# Editing a Nanobody Against FliW, One Step at a Time

FliW is a bacterial protein that takes part in assembling the flagellum. The target here was a FliW from Micrococcales, and the sequence shown may be one domain of it. The binder was a nanobody, a single antibody domain that meets its target mainly through three loops, CDR1, CDR2 and CDR3. The structures and the binding effects below were all calculated; none was measured in a laboratory.

Target sequence: MTAITFVTPPPGLDARRFELLAEDDDGVYTLAALDAPGVEMLVLTPTRWVPDYAPAIPAADLDRIGAGDEEPVLLVVANARHGAVSVNLVAPVLVHPDTGAAVQAILEGQGHELRRELAPA

Starting nanobody: QVQLVESGGGLVQAGGSLRLSCAVSGRTSSIKGTGWFRQAPGKEREFVATISSSGRIKLYADSVKGRFTISRDTAKNMVFLQMNSLKIEDTALYYCAVSDRIFLLYAFYVEGYDYWGQGTQVTVSS

Structure prediction before any mutation:
């Protein structure tokens, strides 16, 4: 799936339509806005990068993307700060696997890390 | 093997700008990132900026963020470092380097880079 459309623009971004572009590293993607050049997010697949990540997805967020009982594709947003890359585990992106409809869920109260650093083994 | 040639260094007044270039040649198909590092006299070599092979992931040291911009011309195998608002503290020998290691894990570290250029001197005067 290469096209993603957010039901509501991600917080702080004025864009809804994105293209998911694969990077050389496995499970690493750039989510690039189609209608706003230079607006991008770095996203990672948690199965590759945070294998212990098992968030409880609110039914309301599943309904917003039309997923029903289907399991969404999860992506986590990565940011560079203080000489390291970290991932936001509080606010994953949920993507419908067939339609590409997406939402950024806010998983308050589940104990997830806002900034989990990636480090060499 | 991989060969790297830096250019564009020189003497510039504080507040000025320079653009560094890195020409990369040889066996480039395995390269995952190309970065700039710098070394001032009496200090260890430090990370400045790096760019992924796709050109989309750009990472900066906190000390240069907002002033320096890294970019690449993939067709020409060139990487550039645009340095604006230069400070005396930016004075250093600047090295271009390439890595074939996992970019997000190794991009900030000298140890993640396997091939190095000879360096180009940047001197910022008051």
């Amino acid at each position: 799936m290469t096209a993603i459309t957010f039901v509501t623009p991600p917080p702080g971004l004025d864009a809804r339509r994105f293209e998911l572009l694969a990077e050389d590293d496995d499970g690493v993607y750039t989510l690039a806005a189609l209608d706003a050049p230079g607006v991008e997010m770095l996203v990672l697949t948690p199965t590759r990068w945070v294998p212990d990540y098992a968030p409880a997805i609110p039914a309301a967020d599943l309904d917003r993307i039309g997923a029903g009982d289907e399991e969404p594709v999860l992506l986590v947003v990565a940011n560079a700060r203080h000489g390291a890359v970290s991932v936001n585990l509080v606010a994953p992106v949920l993507v419908h696997p067939d339609t590409g409809a997406a939402v950024q869920a806010i998983l308050e109260g589940q104990g997830h890390e806002l900034r989990r650093e990636l480090a060499p083994a | 093997q991989v060969q790297l040639v830096e250019s564009g260094g020189g003497l510039v007044q504080a507040g000025g700008s320079l653009r560094l270039s890195c020409a990369v040649s040889g066996r480039t198909s395995s390269i995952k990132g190309t970065g700039w590092f710098r070394q001032a006299p009496g200090k260890e070599r430090e990370f400045v900026a790096t760019i992924s092979s796709s050109g989309r992931i750009k990472l900066y040291a906190d000390s240069v963020k907002g002033r320096f911009t890294i970019s690449r011309d993939t067709a020409k195998n060139m990487v550039f470092l645009q340095m604006n608002s230069l400070k005396i503290e930016d004075t250093a020998l600047y090295y271009c380097a390439v890595s074939d290691r996992i970019f997000l894990l190794y991009a900030f570290y000298v140890e993640g880079y396997d091939y190095w250029g000879q360096g180009t001197q940047v001197t910022v005067s008051s």

Residues were numbered sequentially along each chain, not by an antibody scheme.

## The site and the starting interface

The target's site combined two kinds of surface. One was acidic: Glu23, Asp24 and Asp25 in a loop. The other was largely nonpolar: strand residues such as Leu21, Val28, Leu42, Leu44, Ala80, Ala84 and Val85, with Trp49 on a helix and Leu118, Ala119 and Pro120 in a loop.

In the starting model, the binder's CDR1 and CDR2 met the acidic loop. Lys32 formed a salt bridge with target Asp25, Ser53 and Ser54 hydrogen-bonded to Asp24 and Glu23, and Arg56 formed a salt bridge with Glu23. CDR3 supplied mostly nonpolar and aromatic side chains, from Ile102 to Tyr109, to the rest of the site.

Each step below was compared with the reference, meaning the best design up to that point. The starting nanobody was the first reference.

## Step 1: lysine in place of Arg56, tyrosine in place of Phe108

Arg56, in CDR2, lay against target Leu21, Glu23 and Thr30, hydrogen-bonded to the backbone of Ala22 and formed a salt bridge with Glu23. Phe108, in CDR3, touched Gly83, Ala84 and Val85. The edits kept a positive charge at 56 and an aromatic ring at 108.

Predicted affinity was far lower, and the reference stayed as it was. The model gave no reliable placement for either new side chain, so the contacts could not explain the drop or divide it between the two edits.

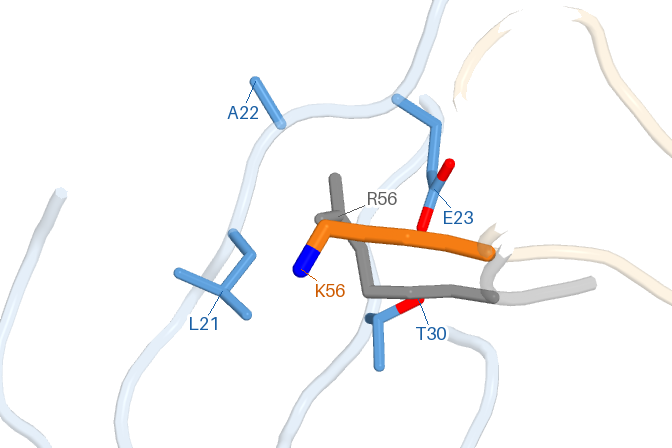
Close-up of lysine in place of Arg56, with the old side chain gray, the new one orange and the target's Leu21, Ala22, Glu23 and Thr30 blue. Only one of the repeated predictions is pictured each time, with dashes for its possible hydrogen bonds; the text follows the consensus of the predictions, so the two can differ.

## Step 2: asparagine in place of Arg56, methionine in place of Tyr109

Arg56 was edited again, with the same contacts at stake. Tyr109, near the end of CDR3, rested against target Pro120.

Predicted binding was far weaker, and the reference did not change. Asn56 kept a hydrogen bond and contact with Glu23 but lost the salt bridge, the bond to the Ala22 backbone, and contact with Leu21 and Thr30. Met109 still touched Pro120, and Phe108 additionally reached Ala80. A likely contributor was the loss of arginine's charge beside an acidic residue, although the two edits were not separated.

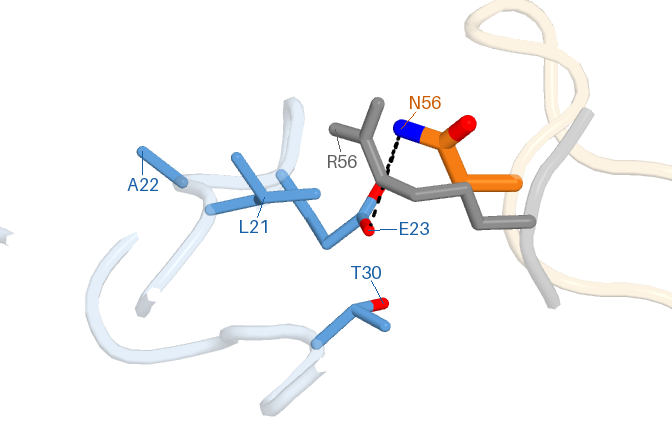
Close-up of asparagine in place of Arg56, with the target's Leu21, Ala22, Glu23 and Thr30 shown.

## Step 3: isoleucine in place of Leu104, leucine in place of Tyr109

Leu104, in the middle of CDR3, touched target Val28, Leu42 and Leu44, and its backbone hydrogen-bonded to Asp25. Tyr109 again faced Pro120.

Predicted affinity was higher, and this design, with Ile104 and Leu109, became the new reference. Ile104 touched Val28, Leu44 and Trp49, but the backbone bond to Asp25 and the contact with Leu42 were gone. Leu109 stayed against Pro120, while Ile102 gained contact with Asp25 and Phe108 with Ala80. Contacts were both lost and gained, so they did not clearly explain the improvement, which belonged to the pair.

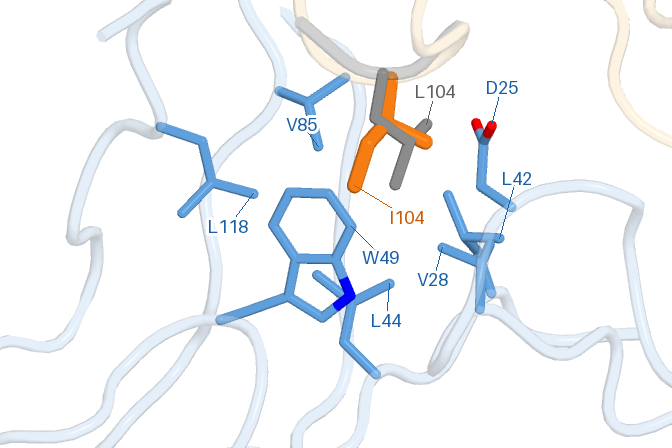
Close-up of isoleucine in place of Leu104, with the target's Asp25, Val28, Leu42, Leu44, Trp49, Val85 and Leu118 shown.

## Step 4: methionine in place of Tyr106

Tyr106, in CDR3, lay against target Pro120. The edit exchanged its aromatic ring for a flexible, nonpolar chain.

Predicted binding was weaker, so the reference was kept. Met106 still touched Pro120, but there were changes nearby: Ile104 lost Val28 and Leu44 while regaining a backbone hydrogen bond to Asp25, Ile102 lost Asp25, and Leu59 gained Ala80. The likely reason was the loss of the aromatic ring, since rings often sit well against proline.

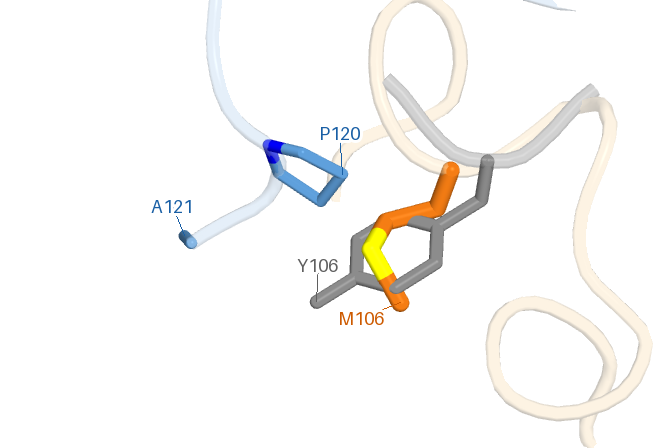
Close-up of methionine in place of Tyr106, with the target's Pro120 and Ala121 shown.

## Step 5: tryptophan in place of Phe103, lysine in place of Leu105

Both residues were in CDR3. Phe103 held target Asp25 through a backbone hydrogen bond, while the side chain of Leu105 touched Trp49, Leu118, Ala119 and Pro120.

This pair brought a large decrease in predicted affinity, and the reference stood. Trp103 made no lasting contact with the target. Lys105 kept only Leu118 and Ala119. Lys32 shifted its salt bridge from Asp25 to Asp26, Ile102 lost Asp25 and Ile104 lost Leu44, while Ser52 gained a hydrogen bond to Glu23 and Leu59 touched Ala80. A charged lysine probably suited the nonpolar patch poorly, but the share due to Trp103 remained unknown.

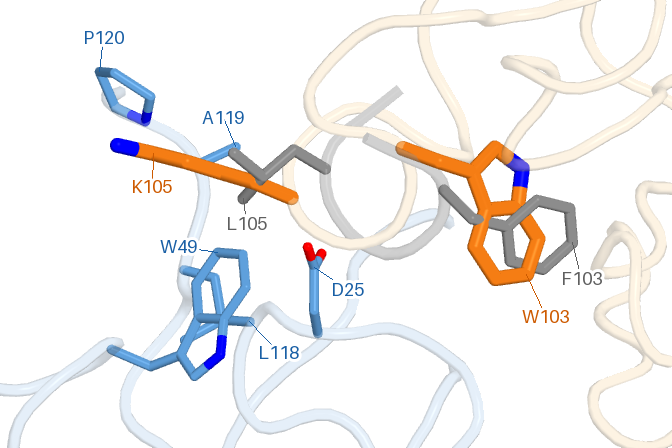
Close-up of lysine in place of Leu105 and tryptophan in place of Phe103, with the target's Asp25, Trp49, Leu118, Ala119 and Pro120 shown.

## Step 6: leucine in place of Ser53

Ser53, in CDR2, hydrogen-bonded to target Asp24. Leucine was larger and could not make such a bond with its side chain.

Predicted affinity was essentially unchanged, and the edit was not carried forward. Leu53 touched Asp24 without the hydrogen bond. The original bond may therefore have contributed little, or the new contact may have made up for it.

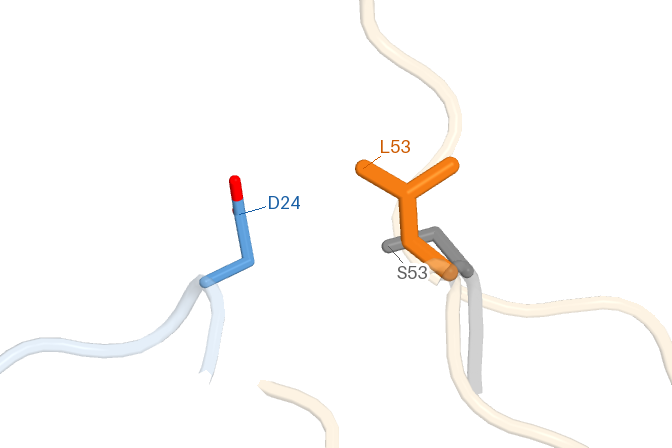
Close-up of leucine in place of Ser53, with the target's Asp24 shown.

## Step 7: histidine in place of Lys32, valine in place of Phe108

Lys32, in CDR1, formed the salt bridge with target Asp25. Phe108 now touched Ala80, Gly83 and Ala84.

Predicted binding was far weaker, leaving the reference in place. His32 touched Asp24 but formed no salt bridge, and Val108 kept only Gly83. Ile102 lost Asp25, while Leu59 gained Ala80 and Ile104 gained Leu118. Losing a firm positive charge and a large aromatic side chain could each have contributed; this pair could not say how much.

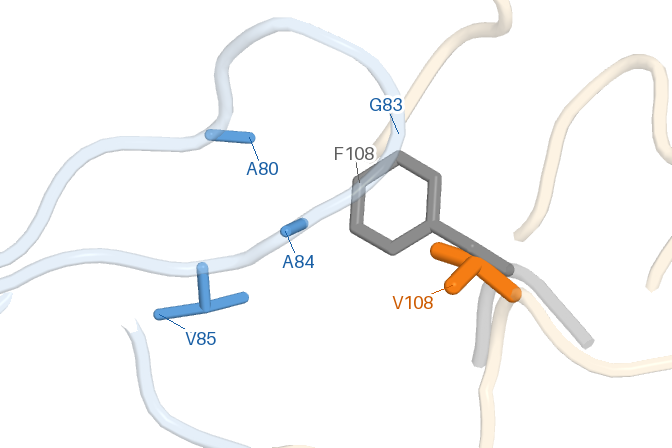
Close-up of valine in place of Phe108, with the target's Ala80, Gly83, Ala84 and Val85 shown.

## Step 8: glutamine in place of Ser52, arginine in place of Ser53

Ser52, in CDR2, made only marginal contact with target Glu23. Its neighbor Ser53 hydrogen-bonded to Asp24.

Predicted affinity decreased, and the reference remained. Yet Gln52 now lay against Glu23, and Arg53 both touched Asp24 and formed a salt bridge with it. These apparent gains did not explain the result, a reminder that an added salt bridge need not improve predicted binding.

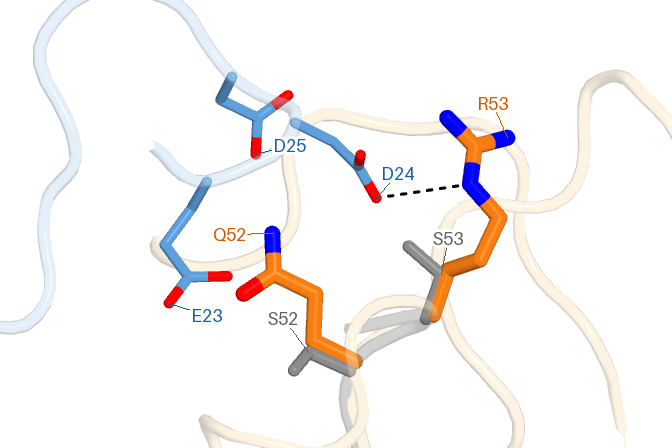
Close-up of glutamine in place of Ser52 and arginine in place of Ser53, with the target's Glu23, Asp24 and Asp25 shown.

## Step 9: proline in place of Leu109

Leu109, carried in the reference since Step 3, touched target Pro120.

The predicted affinity held about level, and Leu109 was retained. Pro109 had no lasting contact with the target, while Ile104 gained Leu118. The contact at 109 therefore seemed to matter little, at least in this setting.

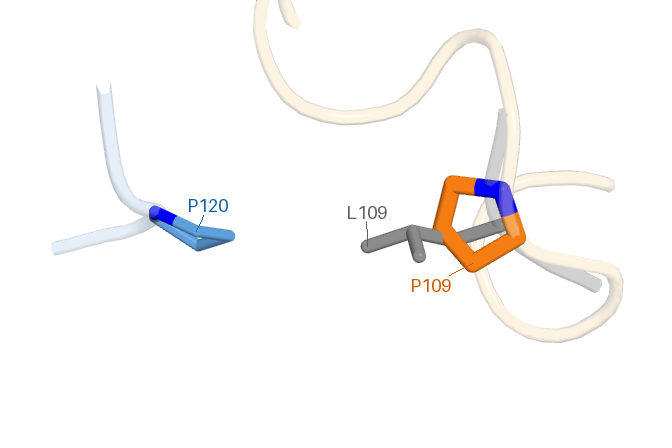
Close-up of proline in place of Leu109, with the target's Pro120 shown.

## Step 10: tryptophan in place of Tyr106

Tyr106 was edited again, still resting against target Pro120. This time the replacement was a larger aromatic residue.

Predicted binding was stronger, and the design with Trp106 became the new reference. The listed contact was still Pro120 alone. Tryptophan's broader aromatic surface was a plausible reason, in keeping with the weaker prediction for methionine at this position.

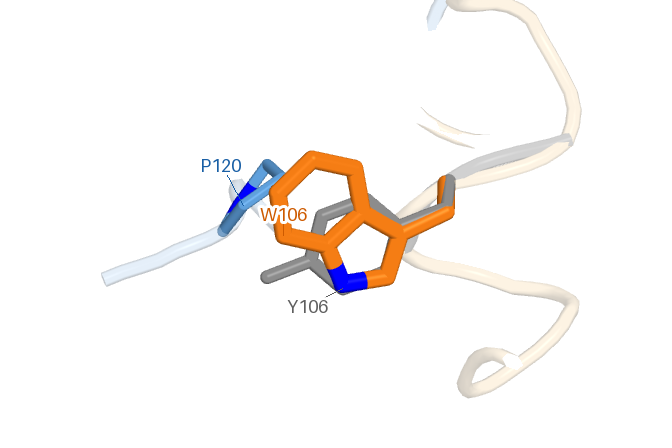
Close-up of tryptophan in place of Tyr106, with the target's Pro120 shown.

## Step 11: valine in place of Phe108

The valine of Step 7 was now tried alone. Phe108 touched target Ala80, Gly83 and Ala84.

Predicted affinity was lower, and Phe108 stayed. Val108 kept Gly83 only, although Leu59 picked up Ala80. Valine was probably too small to cover the same nonpolar surface.

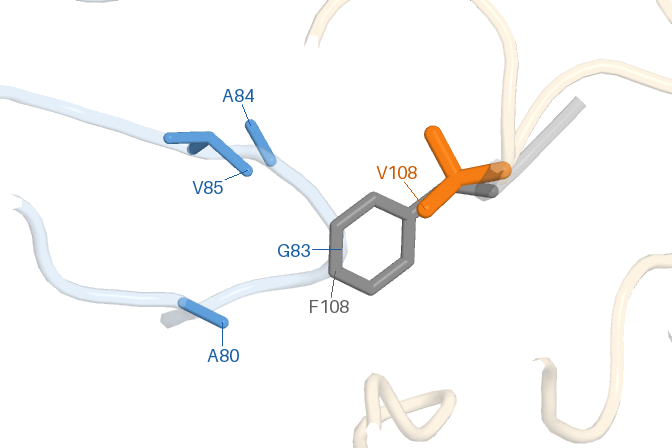
Close-up of valine alone in place of Phe108, with the target's Ala80, Gly83, Ala84 and Val85 shown.

## Step 12: leucine in place of Ser54

Ser54, in CDR2, hydrogen-bonded to target Glu23. The edit put a bulkier, nonpolar side chain beside that acidic residue.

Predicted binding was far weaker, and the reference was unchanged. Leu54 touched Glu23 and bonded to it through its backbone, but Arg56 lost its salt bridge with Glu23. Lys32 moved its own from Asp25 to Asp24, and Ser53 lost its bond to Asp24, while Ser52 gained contact and a hydrogen bond with Glu23. Leucine's bulk and lack of polarity probably disturbed this charged area.

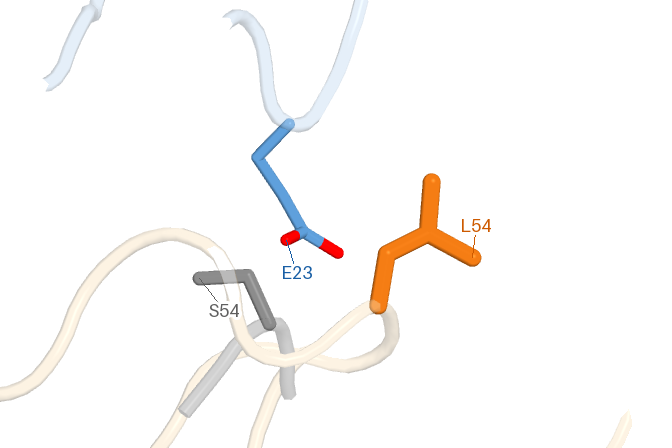
Close-up of leucine in place of Ser54, with the target's Glu23 shown.

## Step 13: tryptophan in place of Phe108

Phe108 still touched target Ala80, Gly83 and Ala84. Tryptophan kept the aromatic character but was larger.

Predicted affinity decreased, so phenylalanine was retained. Trp108 touched Gly83, Ala84 and Val85 and hydrogen-bonded to the backbone of Gly83, but lost Ala80, which Leu59 now reached. The added bond did not explain the drop; tryptophan may simply have been too large here.

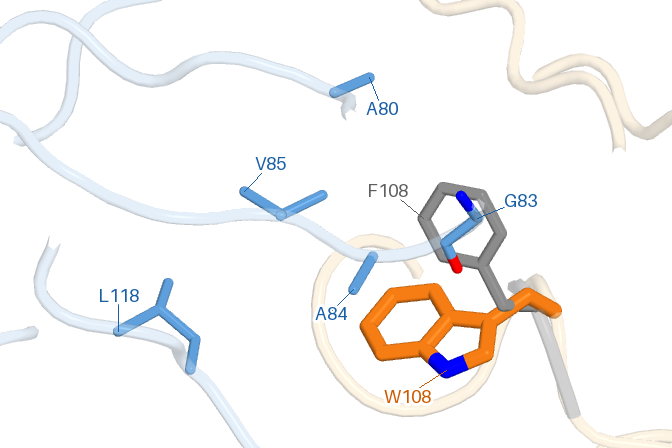
Close-up of tryptophan in place of Phe108, with the target's Ala80, Gly83, Ala84, Val85 and Leu118 shown.

## Step 14: alanine in place of Leu105, valine in place of Phe108

Leu105 touched target Trp49, Leu118 and Ala119, and Phe108 kept its usual contacts. Both edits made a nonpolar side chain smaller.

Predicted binding was far weaker, and the reference held. Ala105 touched only Pro120, while Val108 touched Gly83, Ala84 and Val85. Leu59 gained Ala80, Ile104 exchanged Leu44 for a backbone hydrogen bond to Asp25, and Asp62's hydrogen bond moved to the backbone of His82. Valine alone had cost less against this same reference, so shrinking Leu105 probably added to the loss.

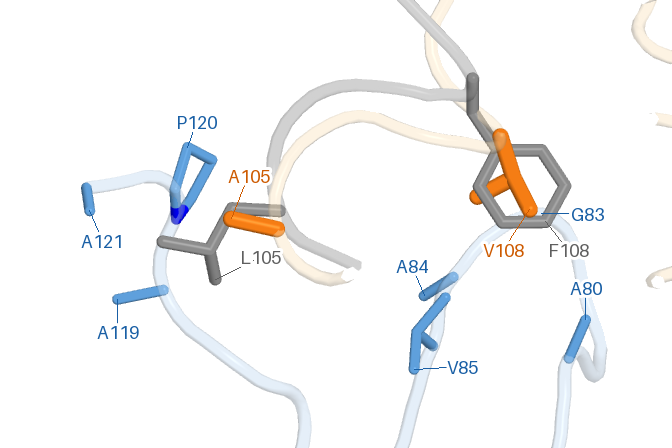
Close-up of valine in place of Phe108 and alanine in place of Leu105, with the target's Ala80, Gly83, Ala84, Val85, Ala119, Pro120 and Ala121 shown.

## Step 15: asparagine in place of Ser52, tryptophan in place of Leu59

Both residues were in CDR2, and both were on the margin of the interface: Ser52 near target Glu23, Leu59 near Ala80.

Predicted affinity increased, and both edits were carried forward. Asn52 hydrogen-bonded to Glu23, and Trp59 lay against Ala80 and Val85, while Ser53 lost its bond to Asp24. A polar group near the acid and a large aromatic one on the nonpolar strands were both plausible contributors, but they were not tested apart.

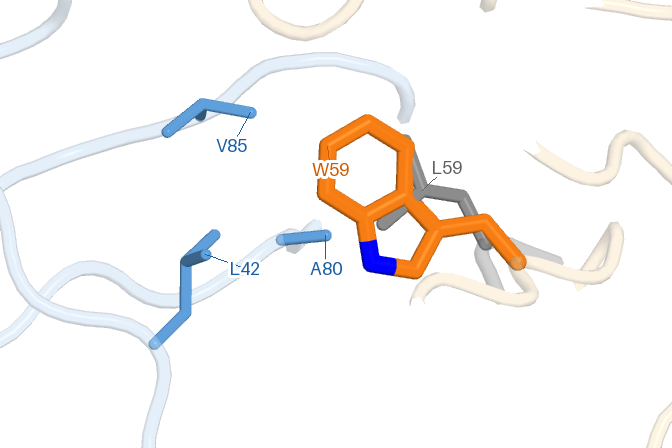
Close-up of tryptophan in place of Leu59, with the target's Leu42, Ala80 and Val85 shown.

## The final design

The design from Step 15 was the overall best, with predicted affinity far higher than that of the starting nanobody. It carried Asn52, Trp59, Ile104, Trp106 and Leu109.

Final nanobody: QVQLVESGGGLVQAGGSLRLSCAVSGRTSSIKGTGWFRQAPGKEREFVATINSSGRIKWYADSVKGRFTISRDTAKNMVFLQMNSLKIEDTALYYCAVSDRIFILWAFLVEGYDYWGQGTQVTVSS

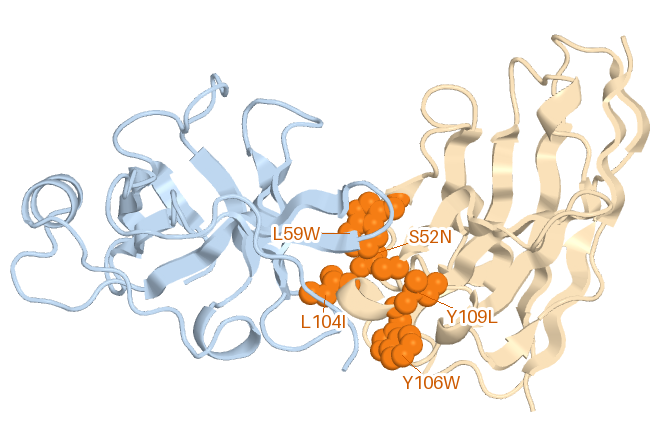
The whole final complex, with the target pale blue, the binder pale orange and the side chains that differ from the start shown as orange spheres.

## What this target wants from a binder

Toward the target's acidic loop, the predictions favored positive charge at 56 and 32 and a small polar residue at 54. Arginine was the best choice tried at 56, and lysine at 32, though their replacements were tested only alongside other edits. Leucine at 54 was strongly disfavored on its own. Charge was not a cure-all: arginine at 53, paired with glutamine at 52, lowered predicted affinity. Asparagine at 52 was favored only together with Trp59.

Toward the nonpolar surface, the predictions favored phenylalanine at 108, where valine and tryptophan each did worse alone. They favored a large aromatic residue at 106, facing Pro120: tryptophan over tyrosine, and tyrosine over methionine. Leucine looked best at 105, with lysine and alanine both appearing in much weaker pairs. Tryptophan at 59 and isoleucine at 104 were promising, but each arrived with a partner. Position 109 appeared tolerant, since leucine and proline were predicted to be nearly equal.

In short, the predictions favored matching each side chain to its patch and advised against placing charge on the nonpolar surface, shrinking the side chains that cover it, or crowding the acidic loop with nonpolar bulk.